The target is a VapC family toxin of a type II toxin-antitoxin system, from the DPANN group: MKQKYYLDTCIWRDYYENRSDKFRPLGEWALELLNLIIKNKDEILVSELVIKELGTEYSKGRIKDLFEINGVTILFIPTLQQQRFEAIKLSQKRKVHASDALHAVLARDNKAILVSRDNHFLELLDIVDVKKPEDLI

The starting design is a 67-residue minibinder: NLSNDYLYDLFAANAGSEEGVRRAAKAAHDEWAREQGFDPESEDMREFAQFLFEFFAEVLREEGLLN

This is the structural model for those sequences.
Amino acid sequence: MKQKYYLDTCIWRDYYENRSDKFRPLGEWALELLNLIIKNKDEILVSELVIKELGTEYSKGRIKDLFEINGVTILFIPTLQQQRFEAIKLSQKRKVHASDALHAVLARDNKAILVSRDNHFLELLDIVDVKKPEDLI
Amino acid sequence: NLSNDYLYDLFAANAGSEEGVRRAAKAAHDEWAREQGFDPESEDMREFAQFLFEFFAEVLREEGLLN
């Protein structure tokens, strides 16, 4: 059965920029996750929110180049108004940014693992399955 | 499914004009929406179709395949 992954924006940046956090090879861990996804023929979901957030730093052509990963299936998903409303309510109730809540709602509704290093998602573990790249490889 | 590879290939094949890309985007989206049980004319689905069009149209412009 195919697993679906929803990568938050920072994971895309870690991969593309091959980033490190002092002594942590964040880009290499993201790449290892992508290689696992390729091996298992799993899918990566991308939302308008992820593309908008990437767009603050990257052109659309560069974002499209990010999605041209050999052997990875990248699927675009819609964002529904009810999901936006739920994200706003979650943001207020759980004291997390509305964008983080929307990532979680989108990943949940698409039955995807949300891949992120952001500790704010600890407030949302009852809603969505959250994993760091290194915890999946 | 609305995969990056499928959409890019479809839109590039229709890149002779912005209208051609727009028609291809709408057709692919509407077919997908119906298969998923969505109303393609709903506000949510129209917004999603517009997003797909805008993203790939700009990609094609950056590649010089669309003016």

The site centres on the target's strand from Thr73 to Phe76 and the loop that follows, through Pro78 and Leu80. Alongside lie helical residues of the target, including Ile51, Lys60, Ile63, Lys64 and Phe67. The binder's N-terminus hydrogen-bonds to the strand, backbone to backbone, while its third helix runs across the site. Nothing here was measured: all structures and effects on binding come from computation. Each design is compared with the template, the best sequence up to that point.

Leu52Phe, in the binder's third helix, is predicted to destabilize the complex. The leucine rests against the target's Phe76, and the ring keeps that contact while also reaching the target's Ile51. However, the binder's Phe51 and Phe55 both lose touch with Phe76, suggesting that the extra bulk displaces its neighbours.

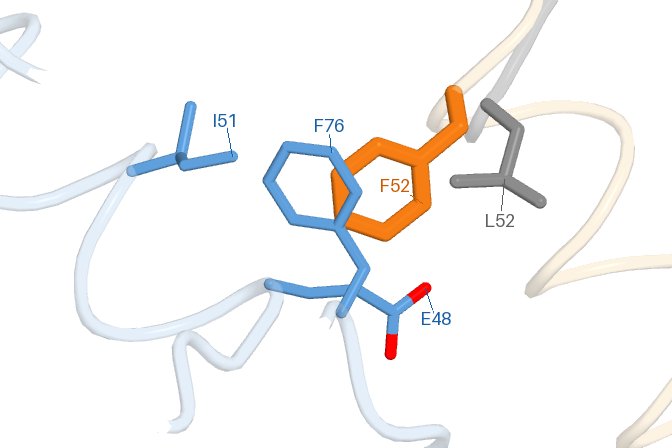
Leu52Phe near the target's Glu48, Ile51 and Phe76, with the old side chain in gray, the new in orange and the target's residues in blue. The close-ups each come from a single predicted structure, whose polar contacts are dashed; the text goes by what most predictions agree on, which may be fewer bonds.

Phe48Val is predicted to be very harmful. The binder's Phe48 covers the target's Phe76, Ile77 and Pro78, where the strand turns into a loop. With valine, the binder cannot be placed reliably, so the new contacts are unknown. Probably so short a side chain cannot span this nonpolar surface.

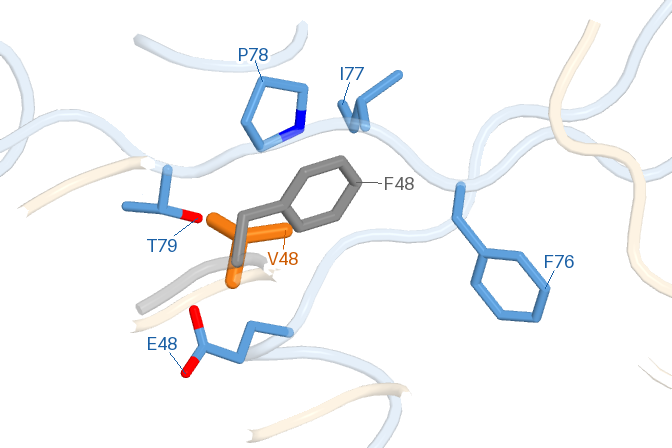
Phe48Val with the target's Phe76, Ile77 and Pro78.

For Glu62Leu, the prediction is essentially no change. Late in the third helix, the glutamate hydrogen-bonds to the target's Ser59 and to the backbone of its Lys60 and Gly61. Leucine cannot make these bonds and only grazes the last two residues. Such bonds at the rim may be worth little because water competes for them. The template keeps Glu62.

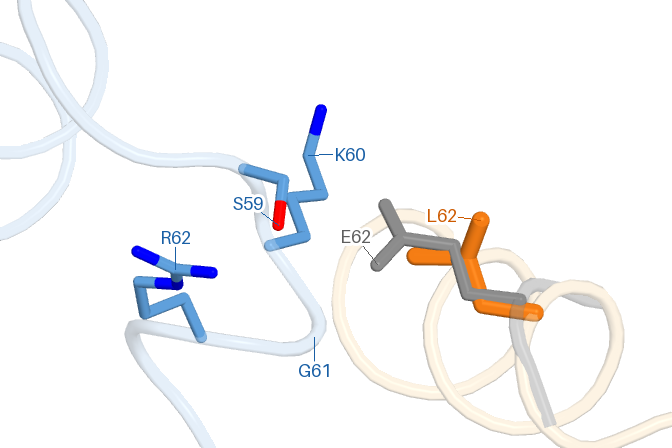
Glu62Leu beside the target's Ser59, Lys60 and Gly61.

Val59Ser is predicted to destabilize the complex severely. In the third helix, valine lies against the target's Lys60 and Lys64, whose long stems offer a nonpolar surface. Serine retains only Lys64, and farther away the binder's Phe38 leaves the target's Leu80. A small polar group seems a poor cover for those stems.

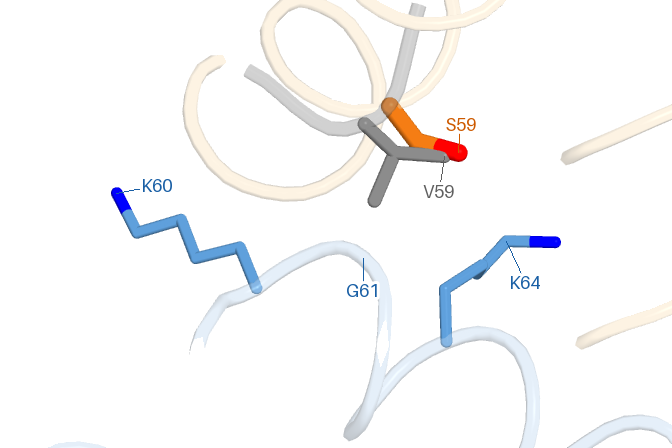
Val59Ser with the target's Lys60, Gly61 and Lys64.

Phe55Gln brings a large predicted loss of stability. This ring, in the middle of the third helix, touches the target's Ile51, Lys60, Ile63, Lys64, Phe67 and Phe76, and glutamine keeps only Ile51. The binder's Tyr8 and Val59 also lose contacts with the target's lysines. The likely cause is that a flexible amide leaves a largely hydrophobic pocket unfilled.

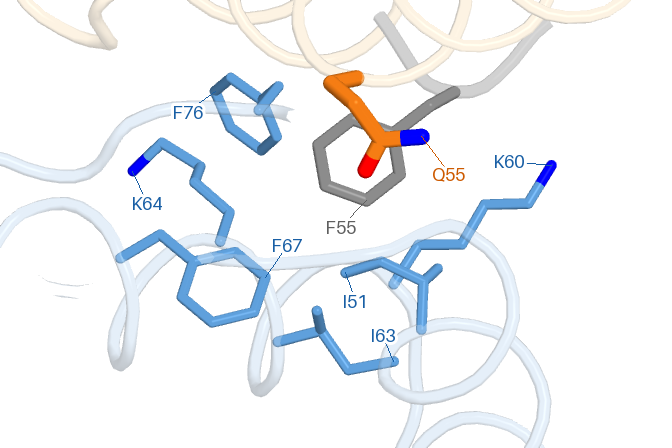
Phe55Gln among the target's Ile51, Lys60, Ile63, Lys64, Phe67 and Phe76.

Val59Ile is predicted to be harmless, though no improvement. Like valine, isoleucine is nonpolar and branched at the beta carbon, and it meets both Lys60 and Lys64 of the target. A few neighbouring contacts shift, but there appears to be room for the added carbon. Valine stays in the template.

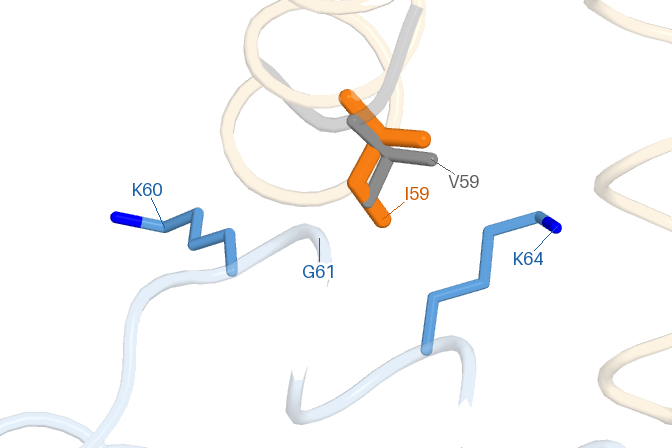
Val59Ile against the target's Lys60 and Lys64.

With Val59Leu, the complex is predicted to be less stable. Leucine reaches the same two target lysines, and the contacts lost nearby are also lost with isoleucine, so contacts alone do not explain the difference. Shape may: leucine branches one carbon farther out than either valine or isoleucine.

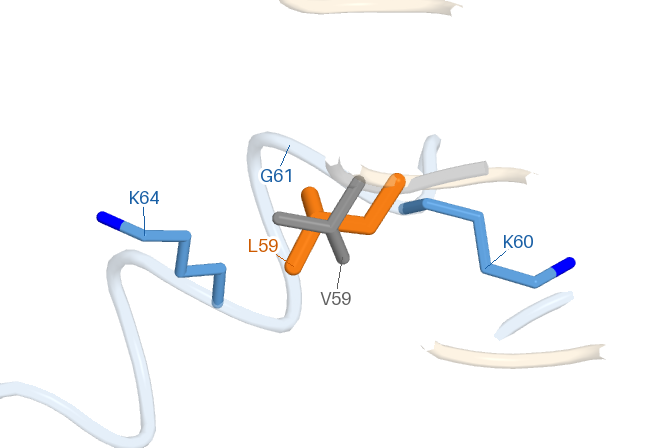
Val59Leu next to the target's Lys60 and Lys64.

Leu52Ile leaves the predicted stability about where it was. Isoleucine gives up leucine's contact with the target's Phe76, but the rest of the interface holds. Taken with the phenylalanine result, this suggests that touching the target matters less at position 52 than leaving room for the surrounding rings. Leucine is retained.

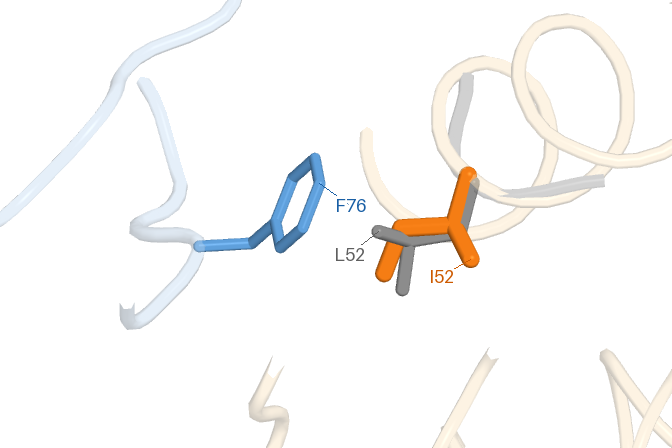
Leu52Ile and the target's Phe76.

In the first helix, Tyr8Lys is predicted to be harmful. The tyrosine leans on the target's Lys64, whereas the lysine forms a salt bridge with the target's Glu68. The binder's Phe51 also loses the target's Phe76. An exposed ion pair apparently does not make up for a ring laid along a lysine stem.

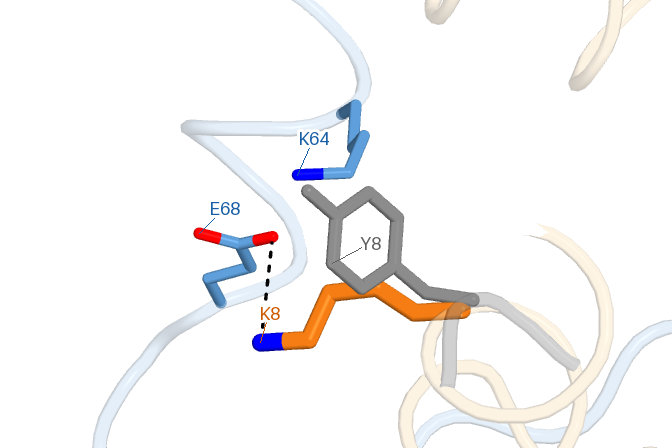
Tyr8Lys with the target's Lys64 and Glu68.

Asn1Trp is predicted to destabilize the complex. At the binder's N-terminus, asparagine touches Leu75 on the target's strand, while tryptophan finds no lasting contact. A large hydrophobic side chain helps only if it can be buried, and this chain end may offer it nowhere to settle.

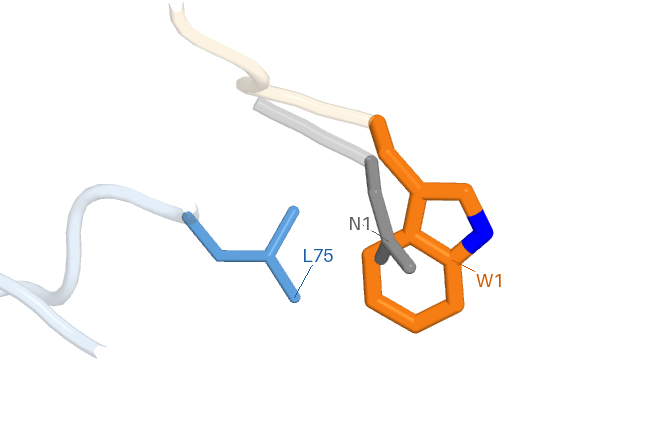
Asn1Trp near the target's Leu75.

Asn4Phe is predicted to stabilize the complex. At the start of the first helix, asparagine already touches the target's Phe67, Ile74 and Phe76 and makes a backbone hydrogen bond with Ile74. Phenylalanine preserves all of this and extends to the target's Lys64 and Glu68. A ring plausibly suits these nonpolar surroundings better than an amide, even though the binder's Phe55 gives up Lys64 and its Glu62 loses the bond to the target's Ser59. This design becomes the template.

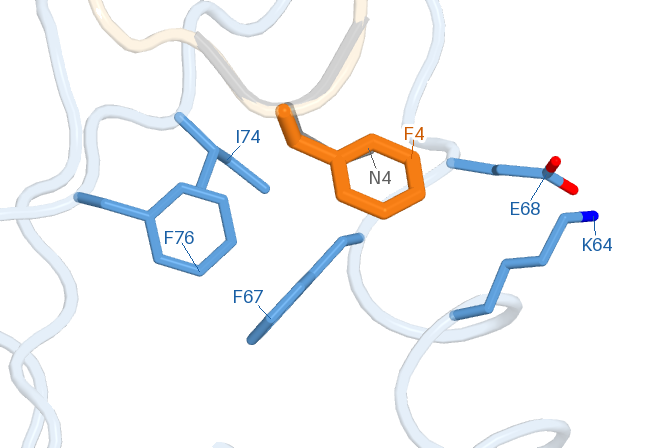
Asn4Phe among the target's Lys64, Phe67, Glu68, Ile74 and Phe76.

On that template, Arg22Glu has no appreciable predicted effect. Neither side chain makes a stable contact with the target from this position in the second helix, which presumably is why reversing the charge matters so little. Arginine stays.

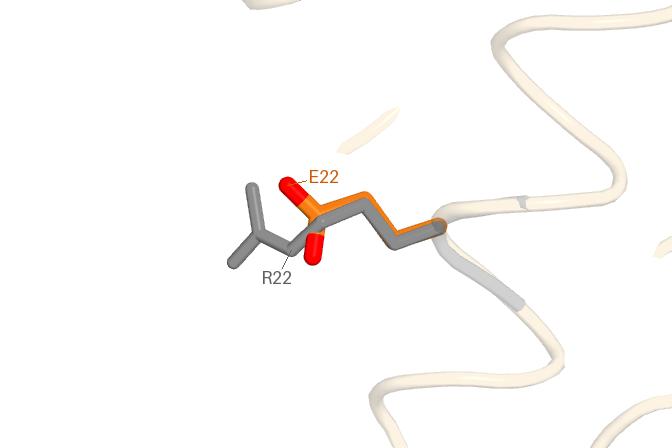
Arg22Glu, with no target residue close enough to show.

Val59Gly is predicted to be harmful. With no side chain, the position only brushes the target's Lys60, Gly61 and Lys64, and the binder's Glu62 no longer rests on Lys60. As with serine, the lysine stems probably lose their cover, and glycine may also loosen the helix. The penalty is smaller than serine's, but the templates differ, so the two are not directly comparable.

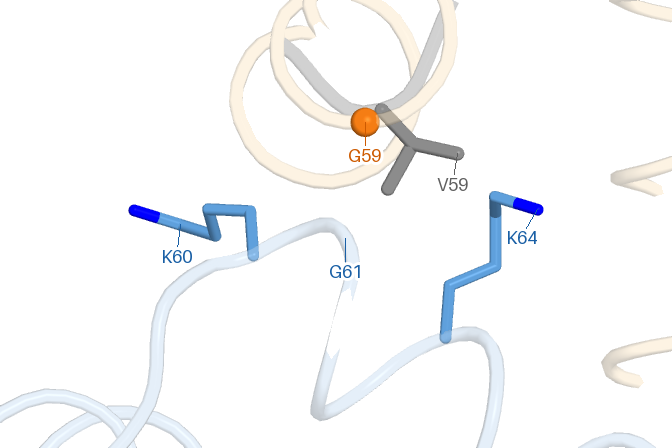
Val59Gly opposite the target's Lys60, Gly61 and Lys64.

Phe11Leu is predicted to be helpful. This first-helix position has no persistent contact with the target before or after, so the contacts offer no explanation. Leucine might fit better within the binder or favor the helix, but that is conjecture. The template now carries both Phe4 and Leu11.

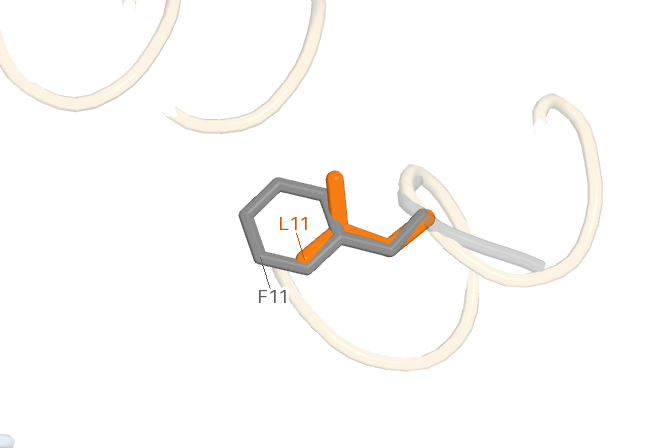
Phe11Leu, with no target residue within drawing distance.

Glu63Gln is predicted to be neutral. Toward the end of the third helix, the glutamate lies against the target's Lys64 and forms a salt bridge with it. Glutamine keeps the packing without the charge, which suggests that this ion pair contributes little. The template keeps glutamate.

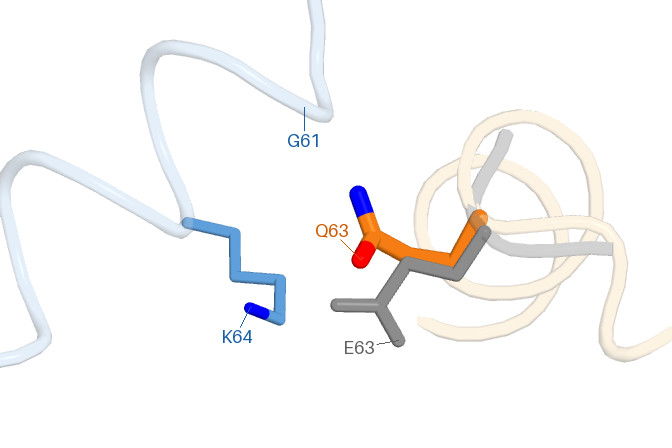
Glu63Gln beside the target's Gly61 and Lys64.

Adding a hydroxyl with Phe56Tyr is predicted to destabilize the complex. Either ring reaches the target's Phe76 from the third helix, but with tyrosine the adjacent Phe55 of the binder loses the target's Phe67. The hydroxyl may be hard to accommodate in this nonpolar cluster, nudging its neighbour out of place.

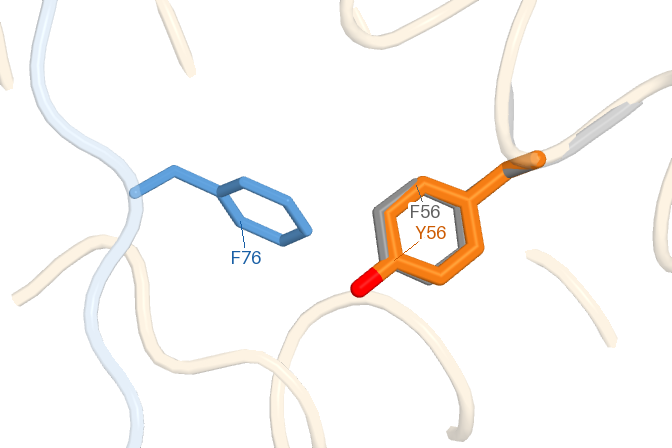
Phe56Tyr against the target's Phe76.

Leu2Glu, in the N-terminal loop, is predicted to be harmful. Both residues make the same backbone hydrogen bond with the target's Phe76, yet with glutamate the binder's Phe51 loses contact with that ring. The side chain's influence therefore looks indirect, perhaps because a charge disturbs the nonpolar packing nearby.

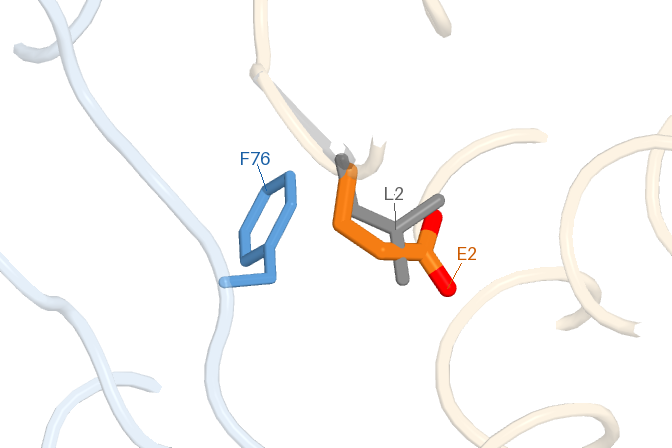
Leu2Glu alongside the target's Phe76.

Phe38Tyr makes little predicted difference. From the loop before the third helix, phenylalanine touches the target's Leu80, and tyrosine adds the target's Pro78. At this edge of the site the hydroxyl can probably stay in water, but the extra contact brings no clear gain and the substitution is not kept.

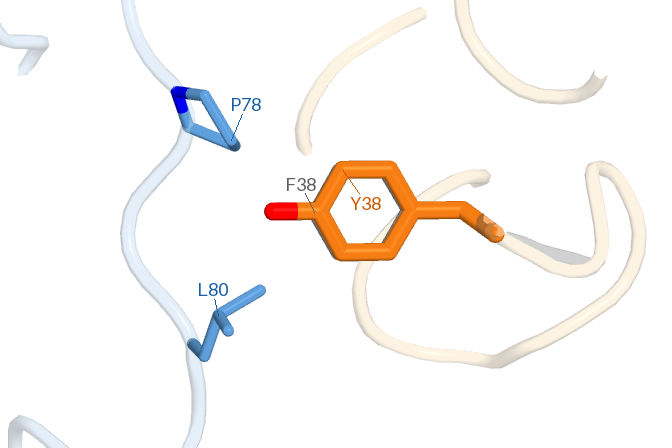
Phe38Tyr with the target's Pro78 and Leu80.

The best design overall is Asn4Phe/Phe11Leu, which has a confidently modelled interface and is predicted to form a much more stable complex than the starting design: NLSFDYLYDLLAANAGSEEGVRRAAKAAHDEWAREQGFDPESEDMREFAQFLFEFFAEVLREEGLLN

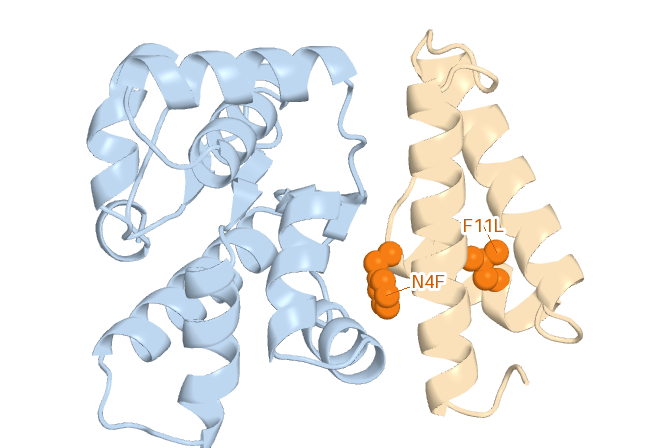
The final complex, with the target in pale blue, the binder in pale orange and the Asn4Phe and Phe11Leu side chains as orange spheres.

For this target, the predictions favor a close-fitting hydrophobic cluster around its Phe76. The binder's Phe48 covers the stretch through the target's Pro78, Phe55 fills the pocket lined by the target's Ile51, Ile63 and Phe67, and Phe4 adds a ring beside the backbone bonds to the strand. The target's Lys60 and Lys64 seem best treated as packing surfaces, with valine or isoleucine at binder position 59 and tyrosine rather than lysine at position 8. In supporting roles, the predictions prefer leucine or isoleucine at binder position 52, phenylalanine at 56, and leucine at 2 and 11.

They argue most strongly against shrinking the side chain at binder position 48 or putting a polar one at 55 or 59. Extra bulk at 1 or 52, leucine or glycine at 59, a hydroxyl at 56 and a negative charge at 2 are also disfavored. The polar contacts of the binder's Glu62 and Glu63 each appear dispensable, and a new salt bridge or added contact is no guarantee of better predicted binding.